# Tuning a nanobody against a Dcp1-like decapping protein

The starting design is a 119-residue nanobody set against a Dcp1-like decapping protein from Ordospora. Every structure here is computed rather than measured, and every effect on binding is a prediction drawn from the modelled interface.

Target: MNDRESQVLRSAIESMDSLLDEIEYVANFTCVYHYGGDKWLKMNVEGTFVMYRRKNMPLIVIRVLNRKSLDDFVFELSEETKLGMGESLMTLSNGEGGIYGLWFKSSEYPKEIMNHLKKEQFIVEHNPVDKSDLHE

Starting nanobody: QVQLAETGGGLVQPGGARTLSCAASESVDDFVLSGWYRQAPGKPRELVAEIFSDGDISYGDSLKGRFTISRDNAANTVNLQMNNLAPEDTALYYCNAQLLSIRSAREYWGQGTQVTVSS

This is the structural model for those sequences.
Amino acid sequence: MNDRESQVLRSAIESMDSLLDEIEYVANFTCVYHYGGDKWLKMNVEGTFVMYRRKNMPLIVIRVLNRKSLDDFVFELSEETKLGMGESLMTLSNGEGGIYGLWFKSSEYPKEIMNHLKKEQFIVEHNPVDKSDLHE
Amino acid sequence: QVQLAETGGGLVQPGGARTLSCAASESVDDFVLSGWYRQAPGKPRELVAEIFSDGDISYGDSLKGRFTISRDNAANTVNLQMNNLAPEDTALYYCNAQLLSIRSAREYWGQGTQVTVSS
């Protein structure tokens, strides 16, 4: 992403969240899915993935800048958040309302996002869809 | 385990048309992404066309307008209509699909069908 594109993105995020501190990671395209207990259903949300740090709680926010409508996907990370990584899939859960899946075109994106979160010491180490979730 | 089986390849005259069909062992509506890739000898595999579960379509560079992708729910296939074929379209054409499991997105490939455009 060039400097002009980065400035435009920052301004867009700031207009939606005035506590934006720093953009931590950007992926050009992701599709959002929801798992309600049976199968993944595509939400009407796809577009630019942005993970950014805020000046105050919640400290990390994931936003998908929706290209299909005005309703973005917004997910606020907390100590209760369970993060998971499959090949081209990153999973997010706050324990209620099911699991969100962010699909990417390659497996490098979930890996880079998770590595970035580990460096910031803001990650739950266990995949929320690990072995135990499938046995129930 | 998803099985993908391509049909419709073969020899075709320049300027001709051909439809490739990819039969799937799972419902094509369940794929988060499915589509067609091609690989000519000595070249990297390249995207031809792909279709998302909601029907959105993306085409490879310079292929829009000549190639059309669609799903046929009755036949449970993902189809590629190719028009105005030229010798540079000669390649092994692969069907591809991704299906979400609760843990990951699983990718599946067919074995490929050869399309040869005679000079």

Residues are numbered sequentially along each chain, not by an antibody scheme. All three binding loops engage the target. In CDR1, Val32 and Leu33 rest on target Trp103, and Asp30 pairs with target Lys39. In CDR2, Phe52 lies against target Phe29 and Trp103, while Asp54 and Asp56 face target Lys42, Glu46 and Lys68. CDR3 runs past target Tyr33, Tyr35 and Trp40.

Each variant is made from, and compared with, the best design so far, called the parent. Mutations are always in the nanobody.

## Variant 1

Ser53→Gly essentially leaves predicted binding as it was. This CDR2 serine only grazes target Tyr33 and Lys42, and glycine makes no lasting contact, so the side chain seems dispensable. Neighbouring Phe52 gains contact with target Lys105, but the parent stays.

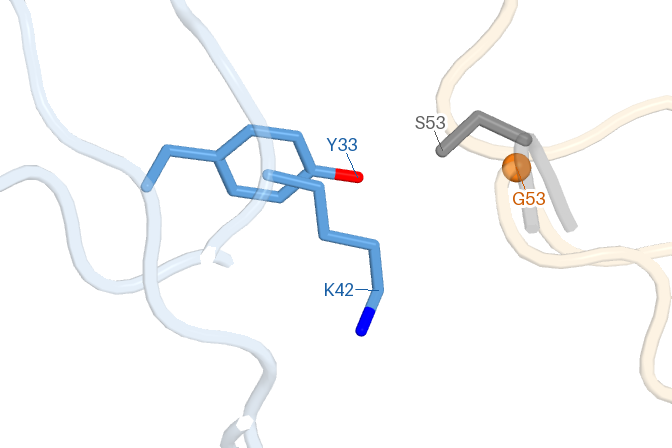
Ser53→Gly beside target Tyr33 and Lys42, with the old side chain gray, the new one orange and target residues blue. These views use one predicted model apiece and draw its polar contacts as dashes; the text counts only contacts that most of the models share.

## Variant 2

If Leu33→Ala is made, binding is likely to be poorer. Leucine lies against target Trp103, and with alanine the nanobody has no dependable placement. A methyl group is probably too short to cover the indole ring. Leucine is retained.

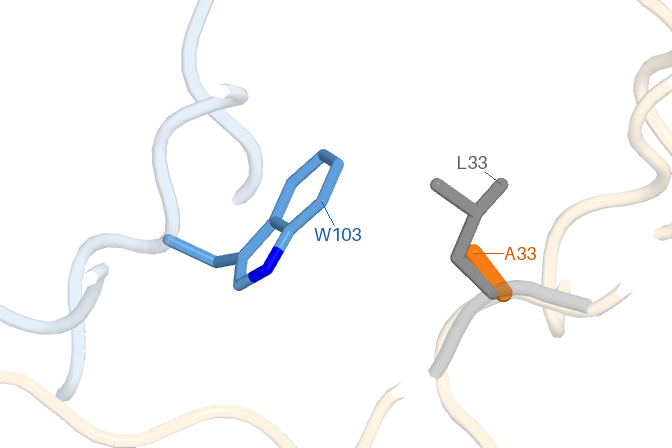
Leu33→Ala near target Trp103, superimposed on the parent's pose.

## Variant 3

For Ser101→Leu, Ser104→Arg and Ala105→Ser together, the predicted verdict is a loss. In the parent, these CDR3 residues supply a backbone hydrogen bond to target Trp40 and contacts with target Gly86 and Ser88, respectively. Larger side chains may crowd this close approach, but the variant's placement is uncertain and no single mutation can be blamed. All are dropped.

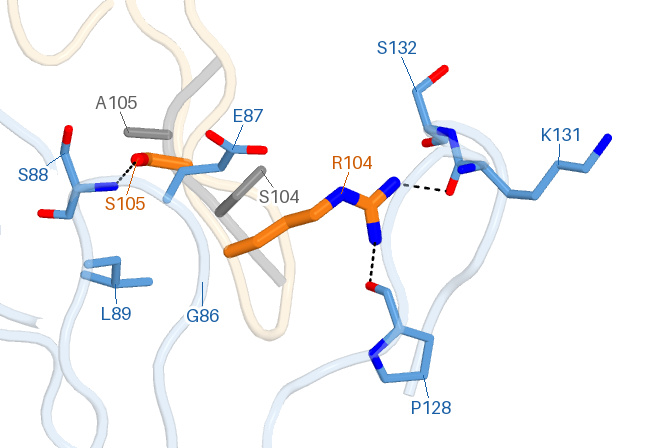
Ser104→Arg and Ala105→Ser near target Gly86, Glu87, Ser88 and Leu89.

## Variant 4

The variant combining Ser53→Gly, Asp54→Ser and Ser101→Thr should bind more tightly than the parent. Asp54 forms salt bridges with target Lys42 and Lys68 but sits near the like charge of target Glu46. Serine gives up the bridges and hydrogen-bonds to that glutamate, plausibly relieving repulsion. Thr101 keeps the backbone bond to target Trp40.

Elsewhere, Ser104 and Ala105 gain hydrogen bonds to the backbone of target Glu87, Phe52 reaches target Lys105, and Ile102 loses target Val129. Gly53 alone was neutral, but the credit cannot be divided further. All three mutations enter the new parent.

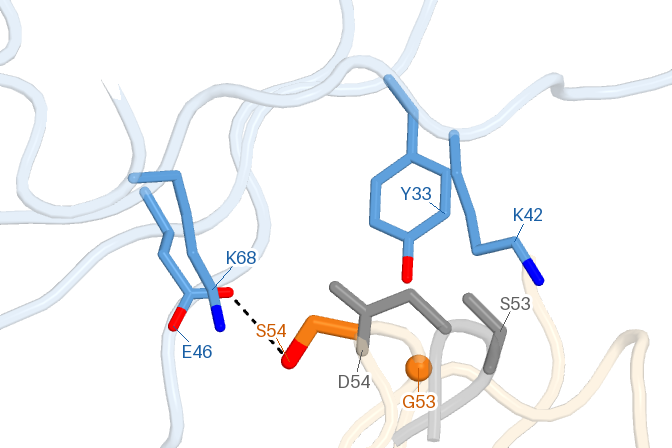
Asp54→Ser and Ser53→Gly near target Tyr33, Lys42, Glu46 and Lys68.

## Variant 5

With Leu33→Phe, Phe52→Trp and Ala105→Arg, the computed call is greatly weakened binding. Leu33 and Phe52 share target Trp103, and Ala105 bonds backbone to backbone with target Glu87. No reliable arrangement emerges for the variant. Enlarging both neighbours of one tryptophan may overfill the space, though the arginine could also be responsible. The parent stands.

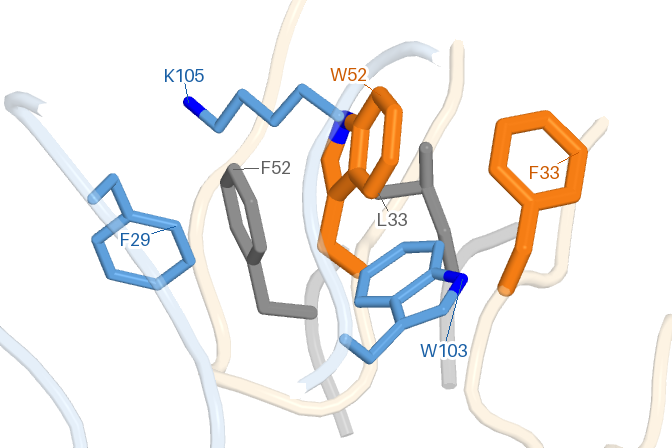
Phe52→Trp and Leu33→Phe around target Phe29, Trp103 and Lys105.

## Variant 6

Carrying Ile102→Ser, the nanobody is predicted to bind far less readily. Isoleucine in CDR3 leans on target Tyr35, whereas the serine variant finds no convincing fit. A small polar group presumably cannot replace the hydrophobic surface offered to that ring. The mutation is discarded.

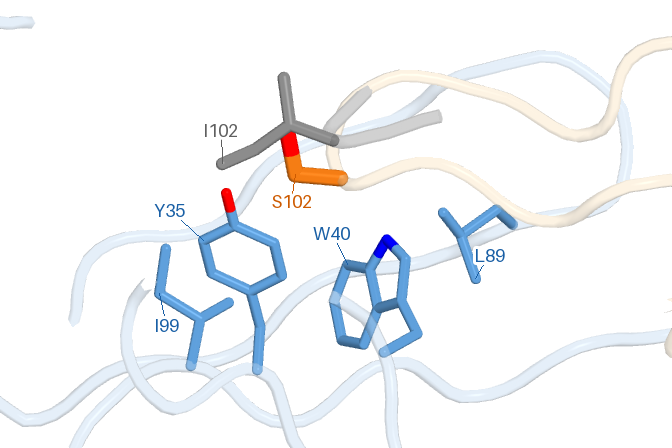
Ile102→Ser near target Tyr35, Trp40 and Leu89, overlaid on the parent's pose.

## Variant 7

Ser104→Asn does little to predicted binding. Like serine, asparagine touches target Gly86 and hydrogen-bonds to the backbone of target Glu87, and it adds a bond to target Ser88. However, Ala105 loses its backbone bond and Gln98 no longer stacks against target Trp103. The gains and losses may cancel, and serine stays.

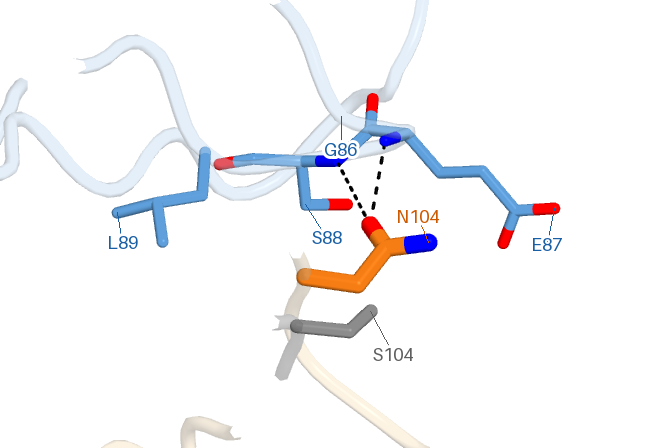
Ser104→Asn beside target Gly86, Glu87, Ser88 and Leu89.

## Variant 8

If Leu100→Ile, Thr101→Arg and Ser104→Asn are made, binding is likely to be much poorer. Leu100 nestles among target Tyr33, Trp40 and Leu89, with Thr101 bonded to the same tryptophan. The variant cannot be placed with confidence. Since Asn104 alone was tolerated, suspicion falls on isoleucine's different branching or arginine's bulk and charge. None is kept.

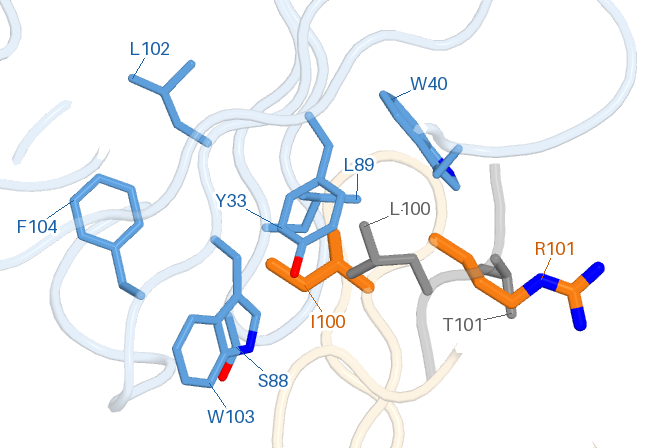
Leu100→Ile and Thr101→Arg near target Tyr33, Trp40, Leu89 and Trp103, shown in the parent's pose.

## Variant 9

For Glu50→Lys, Phe52→Trp and Leu100→Phe, the predicted verdict is a heavy loss. Glu50 in CDR2 forms a salt bridge with target Lys105, so lysine would turn attraction into repulsion. The other mutations enlarge residues already fitted against target aromatic rings. Any of these could explain why no clear binding mode appears, and the parent remains.

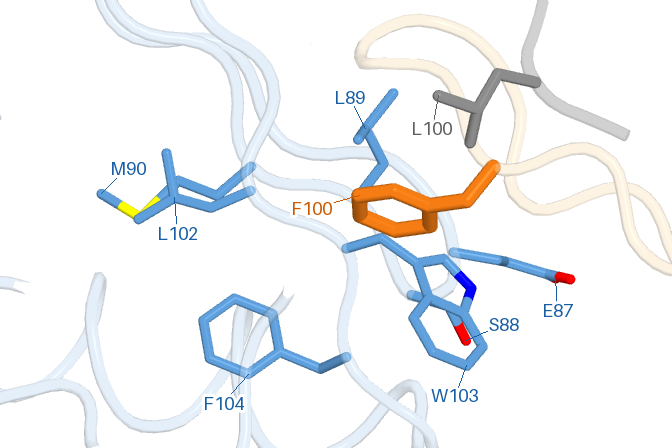
Leu100→Phe near target Leu89, Trp103 and Phe104, superimposed on the parent's pose.

## Variant 10

The variant with Leu100→Ala, Thr101→Pro and Ser104→Ala should bind far less tightly than the parent. Alanine removes most of the hydrophobic surface at position 100 and the hydroxyl that bonds to target Glu87 from position 104. Proline lacks an amide hydrogen and could disturb the backbone pairing with target Trp40. With the placement unresolved, these remain possibilities, and all three mutations are set aside.

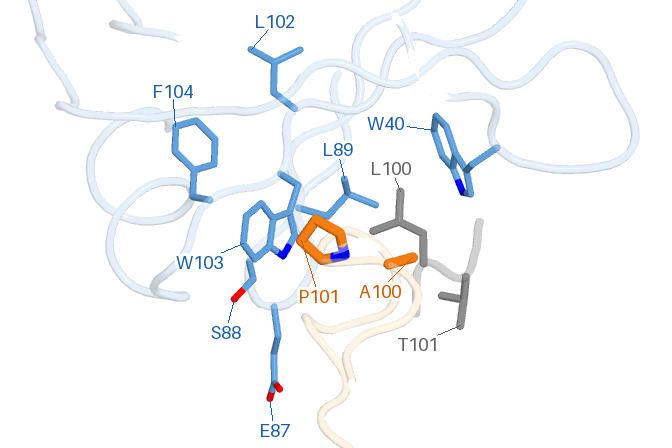
Leu100→Ala and Thr101→Pro near target Trp40, Leu89 and Trp103, overlaid on the parent's pose.

## Variant 11

With Phe52→Tyr, the computed call is improved binding. The ring keeps its contacts with target Phe29, Trp103 and Lys105, and the residue now hydrogen-bonds to that lysine. Tyrosine probably suits a site where aromatic surface meets a polar group, because it adds a hydroxyl without changing the ring. This variant becomes the parent.

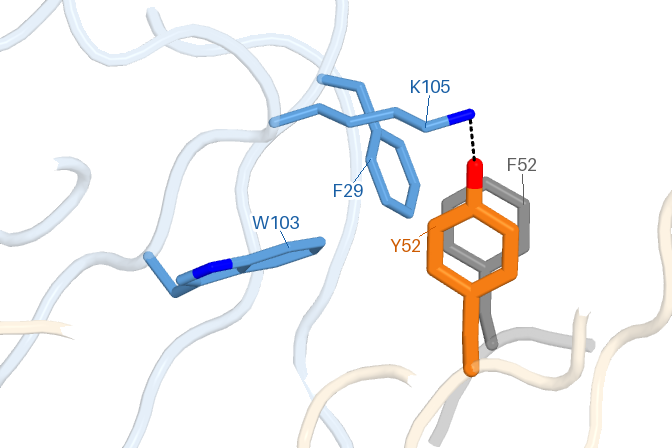
Phe52→Tyr among target Phe29, Trp103 and Lys105.

## Variant 12

Carrying Leu33→Tyr, Leu100→Phe and Thr101→Ser, the nanobody is predicted to bind much less readily. Both leucines touch target Trp103 in the parent, and the variant has no trustworthy fit. Serine at 101 made the backbone bond to target Trp40 in the starting design, so crowding by the new rings is the likelier cause. The parent is unchanged.

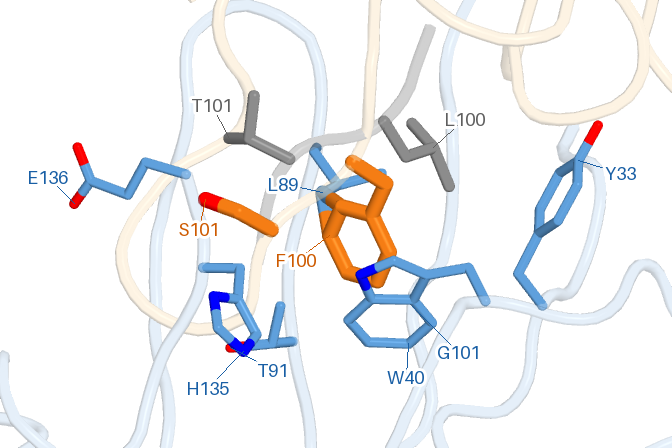
Leu100→Phe and Thr101→Ser near target Tyr33, Trp40, Leu89 and Thr91.

## Variant 13

Ile102→Leu leaves predicted binding about where it was. Leucine keeps the contact with target Tyr35 and also reaches target Trp40 and Leu134, without evident benefit. Taken with the serine result, this suggests that hydrophobic bulk matters here more than branching. Isoleucine stays in the parent.

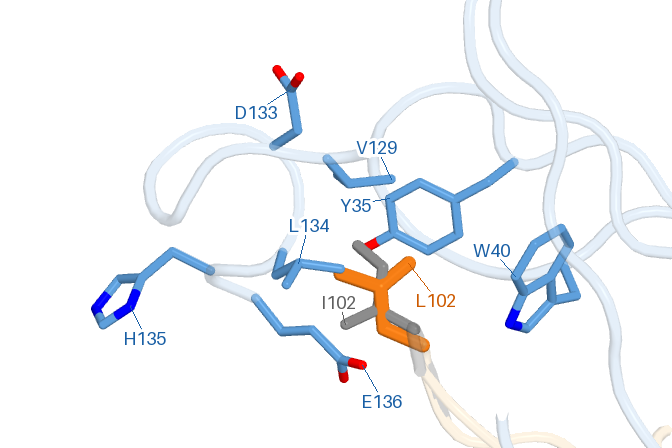
Ile102→Leu beside target Tyr35, Trp40, Val129 and Leu134.

## Variant 14

If Arg103→Thr is made, binding is likely to be better. This CDR3 arginine only brushes target Met85, Gly86, Leu89 and Asn127. Threonine brushes those as well as target Glu87 and Val129, so the contacts do not explain the gain. Shedding a long, charged side chain with no firm partner may help. Threonine is carried forward.

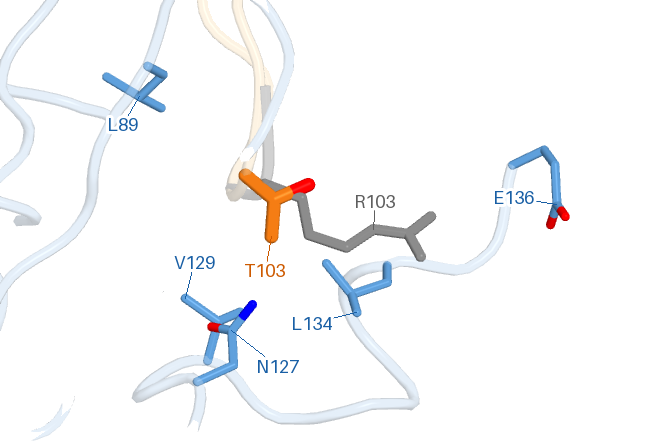
Arg103→Thr near target Leu89, Asn127 and Val129.

## Variant 15

For Glu50→Asp, Gly53→Phe and Ser54→Thr, the predicted verdict is a large loss. In the parent, these positions bond to target Lys105, Lys42 and Glu46, respectively, with Gly53 using its backbone. Aspartate may fall short of its lysine, while phenylalanine and threonine may crowd the loop. The variant yields no settled arrangement to test these ideas, and it is dropped.

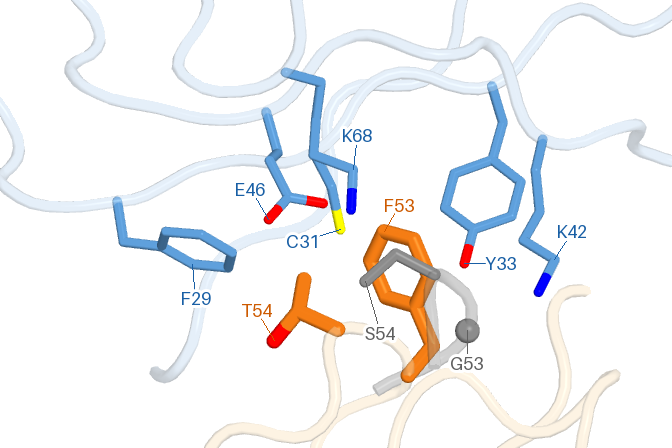
Gly53→Phe and Ser54→Thr near target Tyr33, Lys42, Glu46 and Lys68.

## Variant 16

The variant combining Asp56→Ser, Gln98→His and Ile102→Leu should bind more tightly than the parent. Asp56 pairs with target Lys68 but lies near target Glu46. Serine hydrogen-bonds to both, echoing the change at position 54. His98 still rests on target Trp103, though without glutamine's hydrogen bond. Leu102 adds target Leu134 to its contacts with target Tyr35 and Val129, while Leu100 loses target Leu89.

Leu102 was neutral in an earlier parent, which points toward Ser56 or His98 without isolating either. All three are kept.

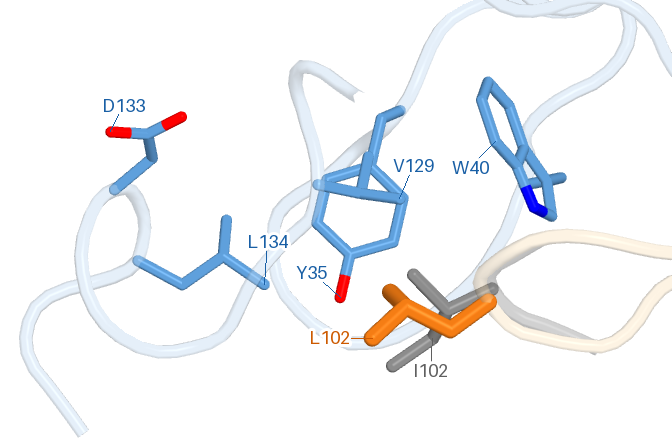
Ile102→Leu among target Tyr35, Trp40, Val129 and Leu134.

## The resulting design

Variant 16 is the best overall, with a confidently modelled interface and predicted binding far better than the starting design's. It carries Phe52→Tyr, Ser53→Gly, Asp54→Ser, Asp56→Ser, Gln98→His, Ser101→Thr, Ile102→Leu and Arg103→Thr.

Final nanobody: QVQLAETGGGLVQPGGARTLSCAASESVDDFVLSGWYRQAPGKPRELVAEIYGSGSISYGDSLKGRFTISRDNAANTVNLQMNNLAPEDTALYYCNAHLLTLTSAREYWGQGTQVTVSS

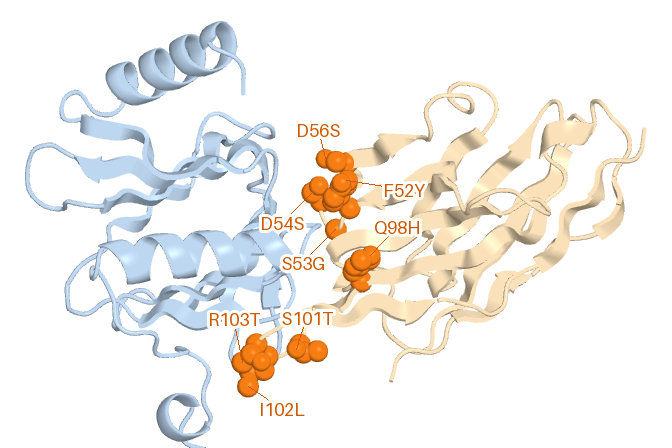
The final complex, with the target pale blue, the nanobody pale orange and side chains that differ from the start as orange spheres.

## What this target wants

The predictions favor close cover of the target's aromatic residues. Nanobody Val32, Leu33, Tyr52, His98 and Leu100 surround target Trp103, with Leu100 also meeting target Tyr33 and Trp40. Position 102 needs an aliphatic side chain, leucine or isoleucine, against target Tyr35. Tyrosine is preferred at 52.

Around this core, they favor designs with neutral serines at 54 and 56 facing target Glu46, and compact threonine at 103. The best design also pairs nanobody Asp29, Asp30 and Glu50 with target Lys42, Lys39 and Lys105, respectively, and keeps backbone bonds from positions 53, 101 and 105.

The predictions most directly disfavor alanine at 33 and serine at 102. Larger rings at 33, 52, 53 or 100, apart from Tyr52, and any replacement of Glu50 or Leu100 also warrant caution, although these were tested only alongside other mutations.